Biochemist: A phenylalanine closes the chain of our target, a bacterial single-stranded DNA-binding protein, and lies against the starting nanobody.
Target: MARGVNKVILVGNVGGDPETRYLPNGNAVTNVTLATSESWKDKQTGQQQERTEWHRVVFFGRLAEIVAEYVRKGSQIYVEGSLRTRKWQGQDGQDKYTTEIVVDINGNMQLLGGRPGAGGDDAPRAPREPQQRPQQAPRPAPQQQAPAPQPAPDYDSFDDDIPF
Nanobody: QVQLQESGGGLVQAGGSLRLSCAASGSIGIIWDMGWYRQAPGKQRELVAAITHKGRTIYANSVKGRFTISRDNAANTVYLQMNSLKPEDTAVYYCNVAELLEGLRLKDYWGQGTQVTVSS

Structural biologist: That is Phe164, numbering each chain sequentially rather than by an antibody scheme. The site also includes a helical stretch from Arg62 to Tyr70 and neighbouring strands and loops. Every structure and change in binding here is a model's prediction, with nothing measured at the bench.

Biochemist: The starting design is our template. What does I58N+L106F do?

Structural biologist: In the binder, CDR2's Ile58 rests on the target's Gly26 and Phe164, and CDR3's Leu106 on Arg62 and Ile66. Computed binding goes down sharply, leaving no reliable pose. Lost nonpolar contact or a crowding ring could be responsible.

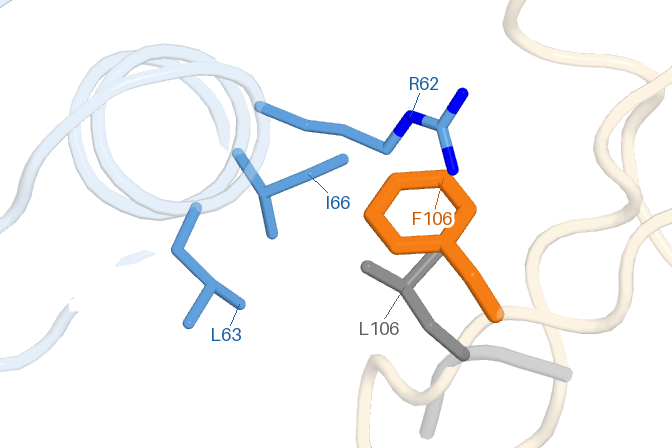
L106F near Arg62, Leu63 and Ile66, with the old side chain gray, the new one orange and target residues blue. Dashes in these pictures mark polar contacts in a single prediction; the description keeps to bonds found in a majority of the models.

Biochemist: And K54R+L104I?

Structural biologist: Lys54 forms a salt bridge with the target's Glu69, while Leu104 nestles among Ile66, Tyr70, Met109 and Leu111. This mutant is far less likely to bind, by the model, and cannot be placed confidently. Charge and hydrophobicity are preserved, so shape may matter at either position.

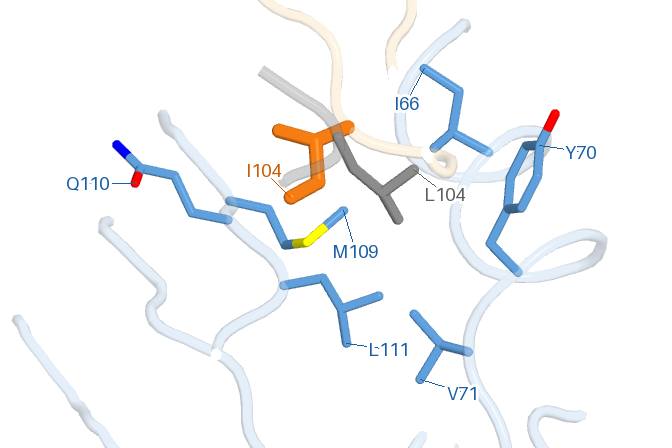
L104I laid onto the template's pose, near Ile66, Tyr70, Met109 and Leu111.

Biochemist: What about R56F+R105M?

Structural biologist: Arg56 lies against the target's Tyr22, hydrogen-bonds to Gly26's backbone and pairs with Glu65; Arg105 leans on Gln110. Computed binding goes down steeply, with no dependable pose. Phenylalanine cannot supply Arg56's polar bonds, a plausible but unisolated cause.

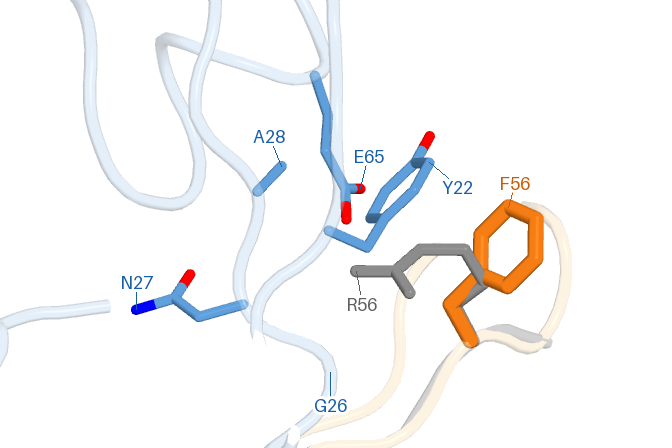
R56F overlaid on the template's pose, beside Tyr22, Gly26 and Glu65.

Biochemist: And R105Q alone?

Structural biologist: Arg105's partner is the target's Gln110. Computed binding stays about level, so the template stands. Glutamine keeps that contact and adds a hydrogen bond to Met109's backbone, suggesting that the positive charge is dispensable.

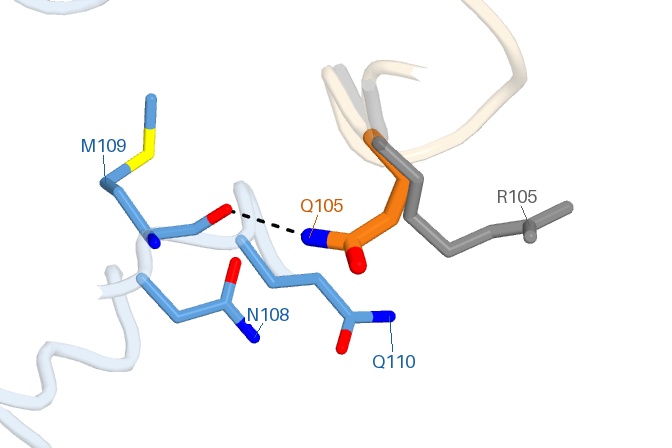
R105Q beside Asn108, Met109 and Gln110.

Biochemist: How does L100Y+G103L fare?

Structural biologist: In CDR3, Leu100 covers the target's Ile66 and Tyr70, and Gly103 bonds backbone to backbone with Leu111. By the model, the mutant is much less likely to bind, and its placement is uncertain. Either larger residue might crowd the loop.

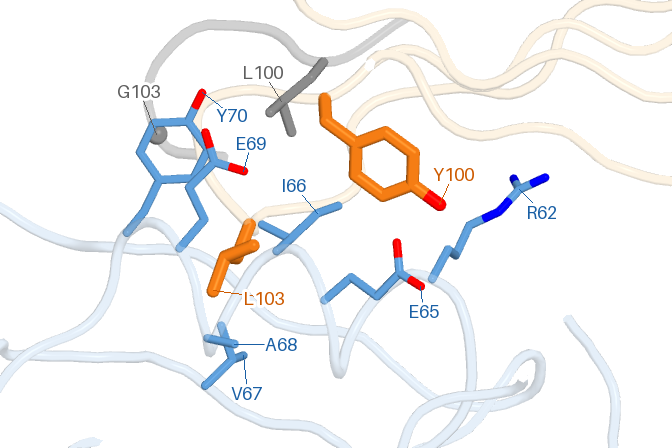
L100Y+G103L laid onto the template's pose, near Ile66, Glu69 and Tyr70.

Biochemist: What happens with L101F?

Structural biologist: Leu101, also in CDR3, has no persistent target contact. Computed binding goes down heavily, and no trustworthy pose emerges. The contacts don't explain it; perhaps the ring disturbs the loop's shape.

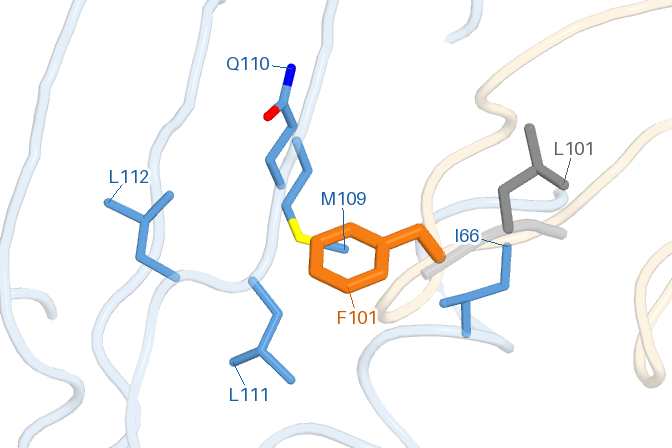
L101F overlaid on the template's pose, near Ile66 and Met109 through Leu112.

Biochemist: And R56H+L100I?

Structural biologist: Arg56 reaches the target's Tyr22, Gly26 and Glu65, and Leu100 meets Ile66 and Tyr70. Again computed binding goes down a long way, without a credible pose. Histidine is shorter than arginine and mostly neutral, while isoleucine branches earlier than leucine; either could spoil the fit.

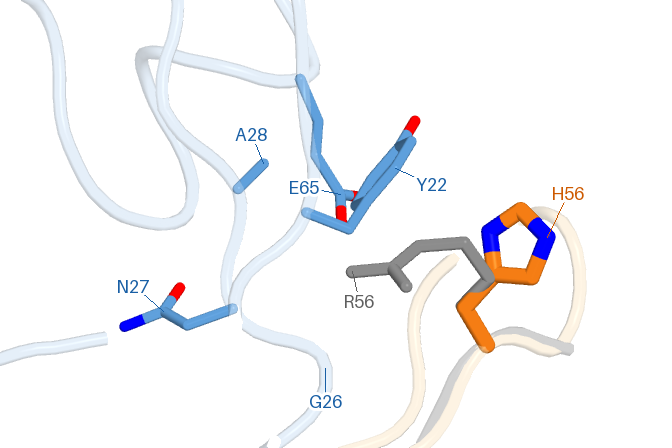
R56H laid onto the template's pose, beside Tyr22, Gly26 and Glu65.

Biochemist: What does G103E do?

Structural biologist: Gly103 has that backbone hydrogen bond to the target's Leu111. The mutant is less likely to bind, by the model. The bond disappears, and glutamate settles against Gln110 while the binder's Arg105 loses its contact there. A long, charged side chain may suit this spot poorly.

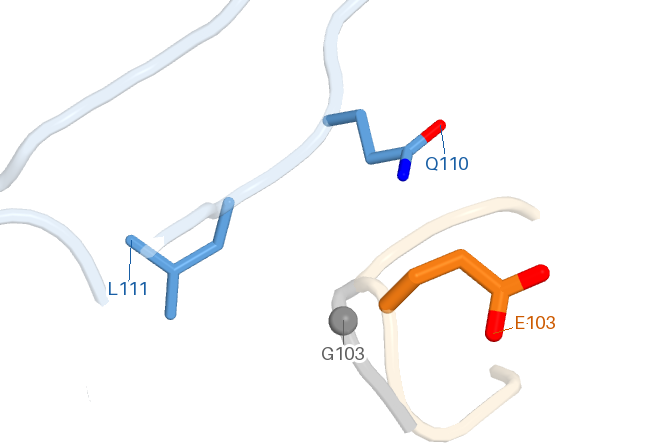
G103E beside Gln110 and Leu111.

Biochemist: What of G29S+I30N, in CDR1?

Structural biologist: Gly29 makes no lasting contact, and Ile30 only grazes the target's Tyr70. Computed binding goes up, and this mutant becomes the template. Neither new residue engages the target steadily, and the binder's Asn96 loses its hydrogen bond to Arg62, so contacts don't explain the gain. Polar residues may suit this loop, but neither substitution can be credited alone.

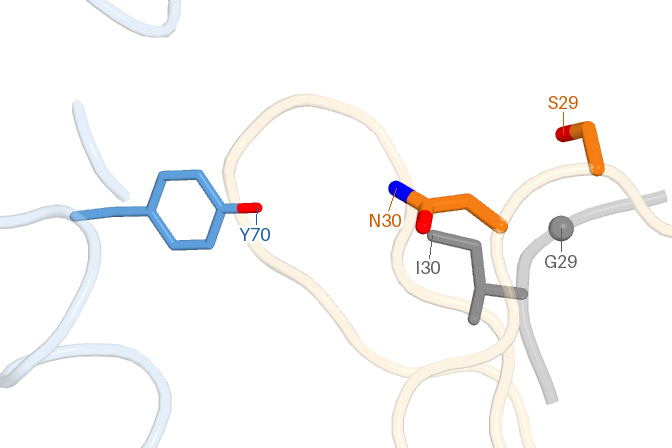
G29S+I30N near Tyr70.

Biochemist: On that template, E102G+L104F?

Structural biologist: Glu102 has no regular partner, whereas Leu104 sits in the target's hydrophobic patch around Ile66, Tyr70 and Leu111. The model makes this mutant far less likely to bind and cannot settle on a pose. The ring may be too bulky, or glycine may loosen CDR3.

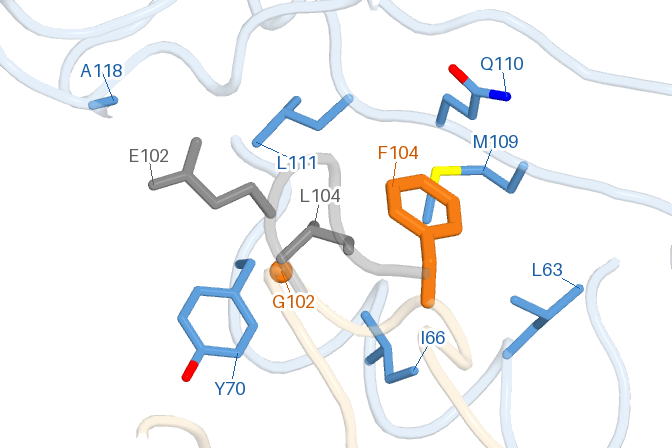
E102G+L104F overlaid on the template's pose, near Ile66, Tyr70, Met109 and Leu111.

Biochemist: And R105K+D108G?

Structural biologist: Arg105 touches the target's Gln110, and the binder's Asp108 forms a salt bridge with Arg62. Computed binding goes down. Neither replacement holds a contact, although Asn96 regains its bond to Arg62. Since position 105 tolerates glutamine, I suspect the lost salt bridge, though lysine may contribute.

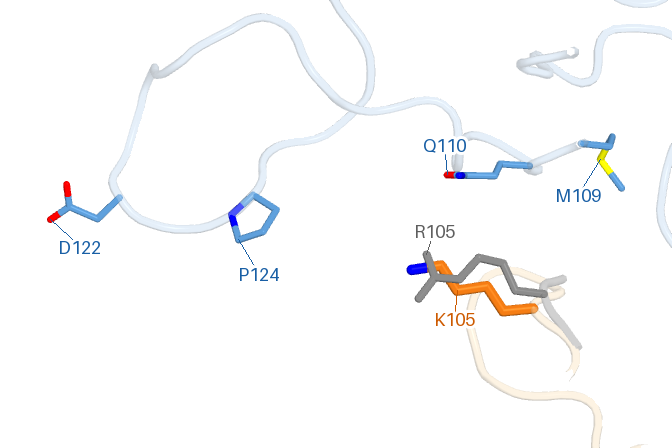
R105K near Met109, Gln110, Asp122 and Pro124.

Biochemist: How about L100P+G103Y?

Structural biologist: Leu100 lies over the target's Ile66 and Tyr70, and Gly103 adjoins Leu111. Computed binding goes down markedly, with no convincing pose. Proline constrains the backbone and tyrosine adds bulk, so either might distort CDR3.

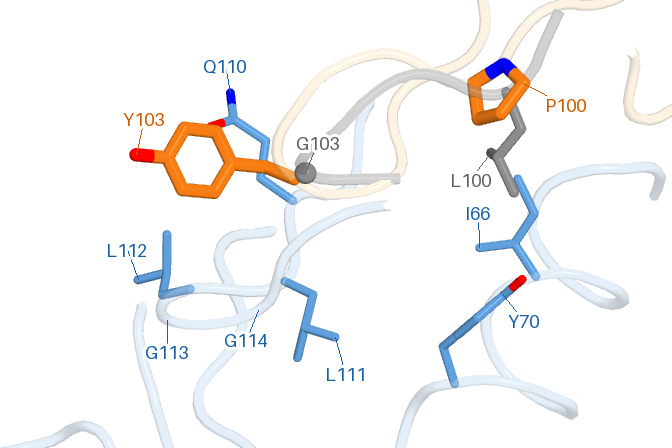
L100P+G103Y laid onto the template's pose, near Ile66, Tyr70, Gln110 and Leu111.

Biochemist: What comes of R56L+N96L?

Structural biologist: Arg56 engages the target's Tyr22, Gly26 and Glu65; CDR3's Asn96 now just brushes Arg62. The mutant is much less likely to bind, by the model. Leu96 still skims Arg62, but Leu56 keeps only Tyr22. The pose shifts, parting the binder's Trp32 from Glu65 and its Leu47 from Phe164. Arginine's polar bonds probably anchor CDR2, though every replacement of it comes with a second substitution.

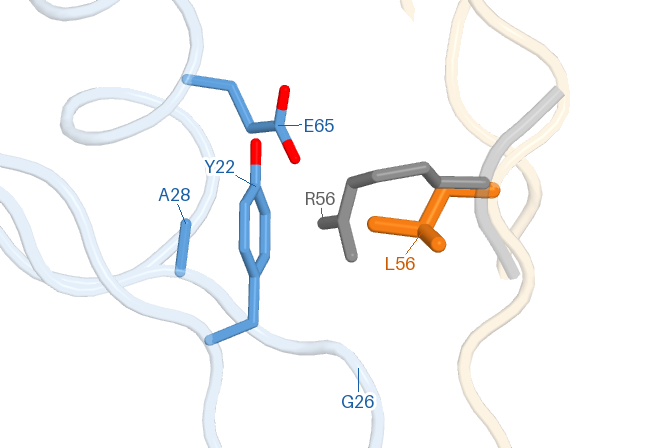
R56L beside Tyr22, Gly26, Ala28 and Glu65.

Biochemist: And I58T?

Structural biologist: Ile58 contacts the target's Gly26 and Phe164. Computed binding is essentially unchanged, and the template stays. Threonine keeps Phe164 but not Gly26; the binder's Asp33 loses Phe164, while Asn96 bonds to Arg62 again. Threonine branches like isoleucine, which may preserve enough of the fit.

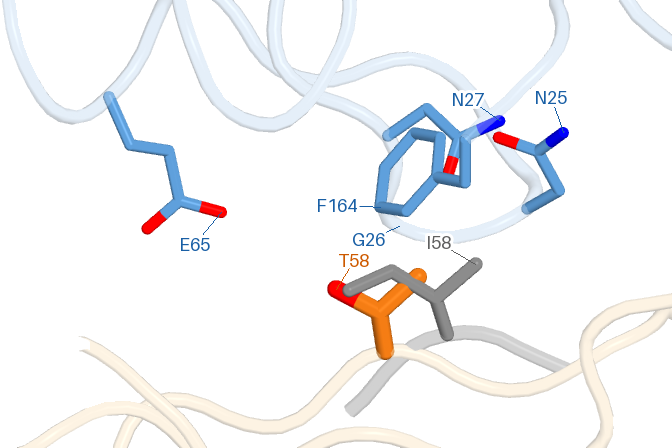
I58T near Asn25, Gly26 and Phe164.

Biochemist: What does G103S do?

Structural biologist: Gly103 shares its backbone hydrogen bond with the target's Leu111. Computed binding goes up, making this the template. That bond is lost, serine only lightly touches Asp122, and the binder's Leu104 leaves Met109, so the contacts offer little explanation. A small side chain may steady the loop without the crowding that glutamate, leucine or tyrosine could bring.

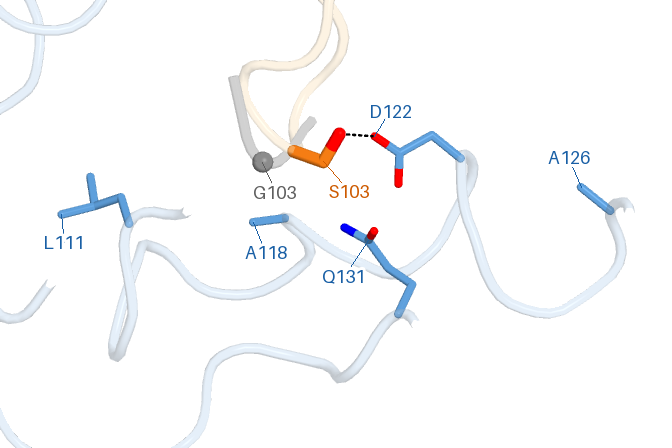
G103S near Leu111, Ala118 and Asp122.

Biochemist: Which design is best overall?

Structural biologist: The one carrying G29S+I30N+G103S. By the model it is far more likely to bind than the start, although confidence in its interface is only moderate.
Its sequence: QVQLQESGGGLVQAGGSLRLSCAASGSISNIWDMGWYRQAPGKQRELVAAITHKGRTIYANSVKGRFTISRDNAANTVYLQMNSLKPEDTAVYYCNVAELLESLRLKDYWGQGTQVTVSS

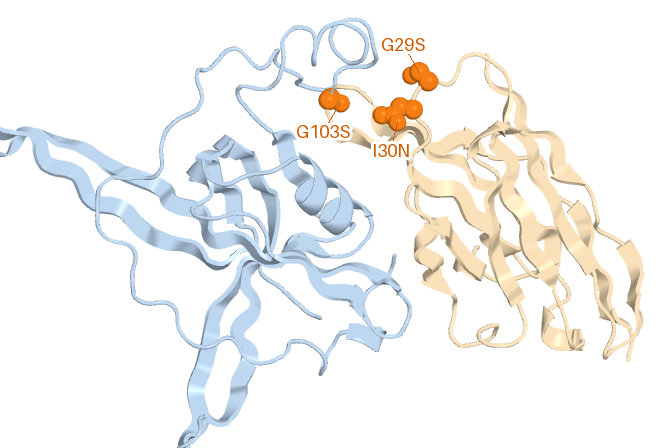
The whole final complex, with the target pale blue, the binder pale orange and side chains that differ from the start as orange spheres.

Biochemist: So what does this target want from a binder?

Structural biologist: The predictions favor hydrophobic cover for its helix: Trp32, Leu100 and Leu104 over the target's Ile66 and Tyr70, and Leu106 against Arg62 and Ile66. Around that go complementary charges, with the binder's Asp33 and Asp108 facing Arg62, Lys54 facing Glu69, Arg56 facing Glu65 and Glu102 facing Arg115. The target's Phe164 rests on Asp33, Leu47, Ala50 and Ile58.

They also favor serine at binder position 103 and the Ser29 and Asn30 pair, and tolerate glutamine at 105 or threonine at 58. They argue against phenylalanine at 101, which as leucine meets the target's Asp122 in the best design, and against glutamate at 103. Avoid replacing Arg56, Asp108 or the leucines at 100, 104 and 106 as well, though that evidence comes only from paired substitutions.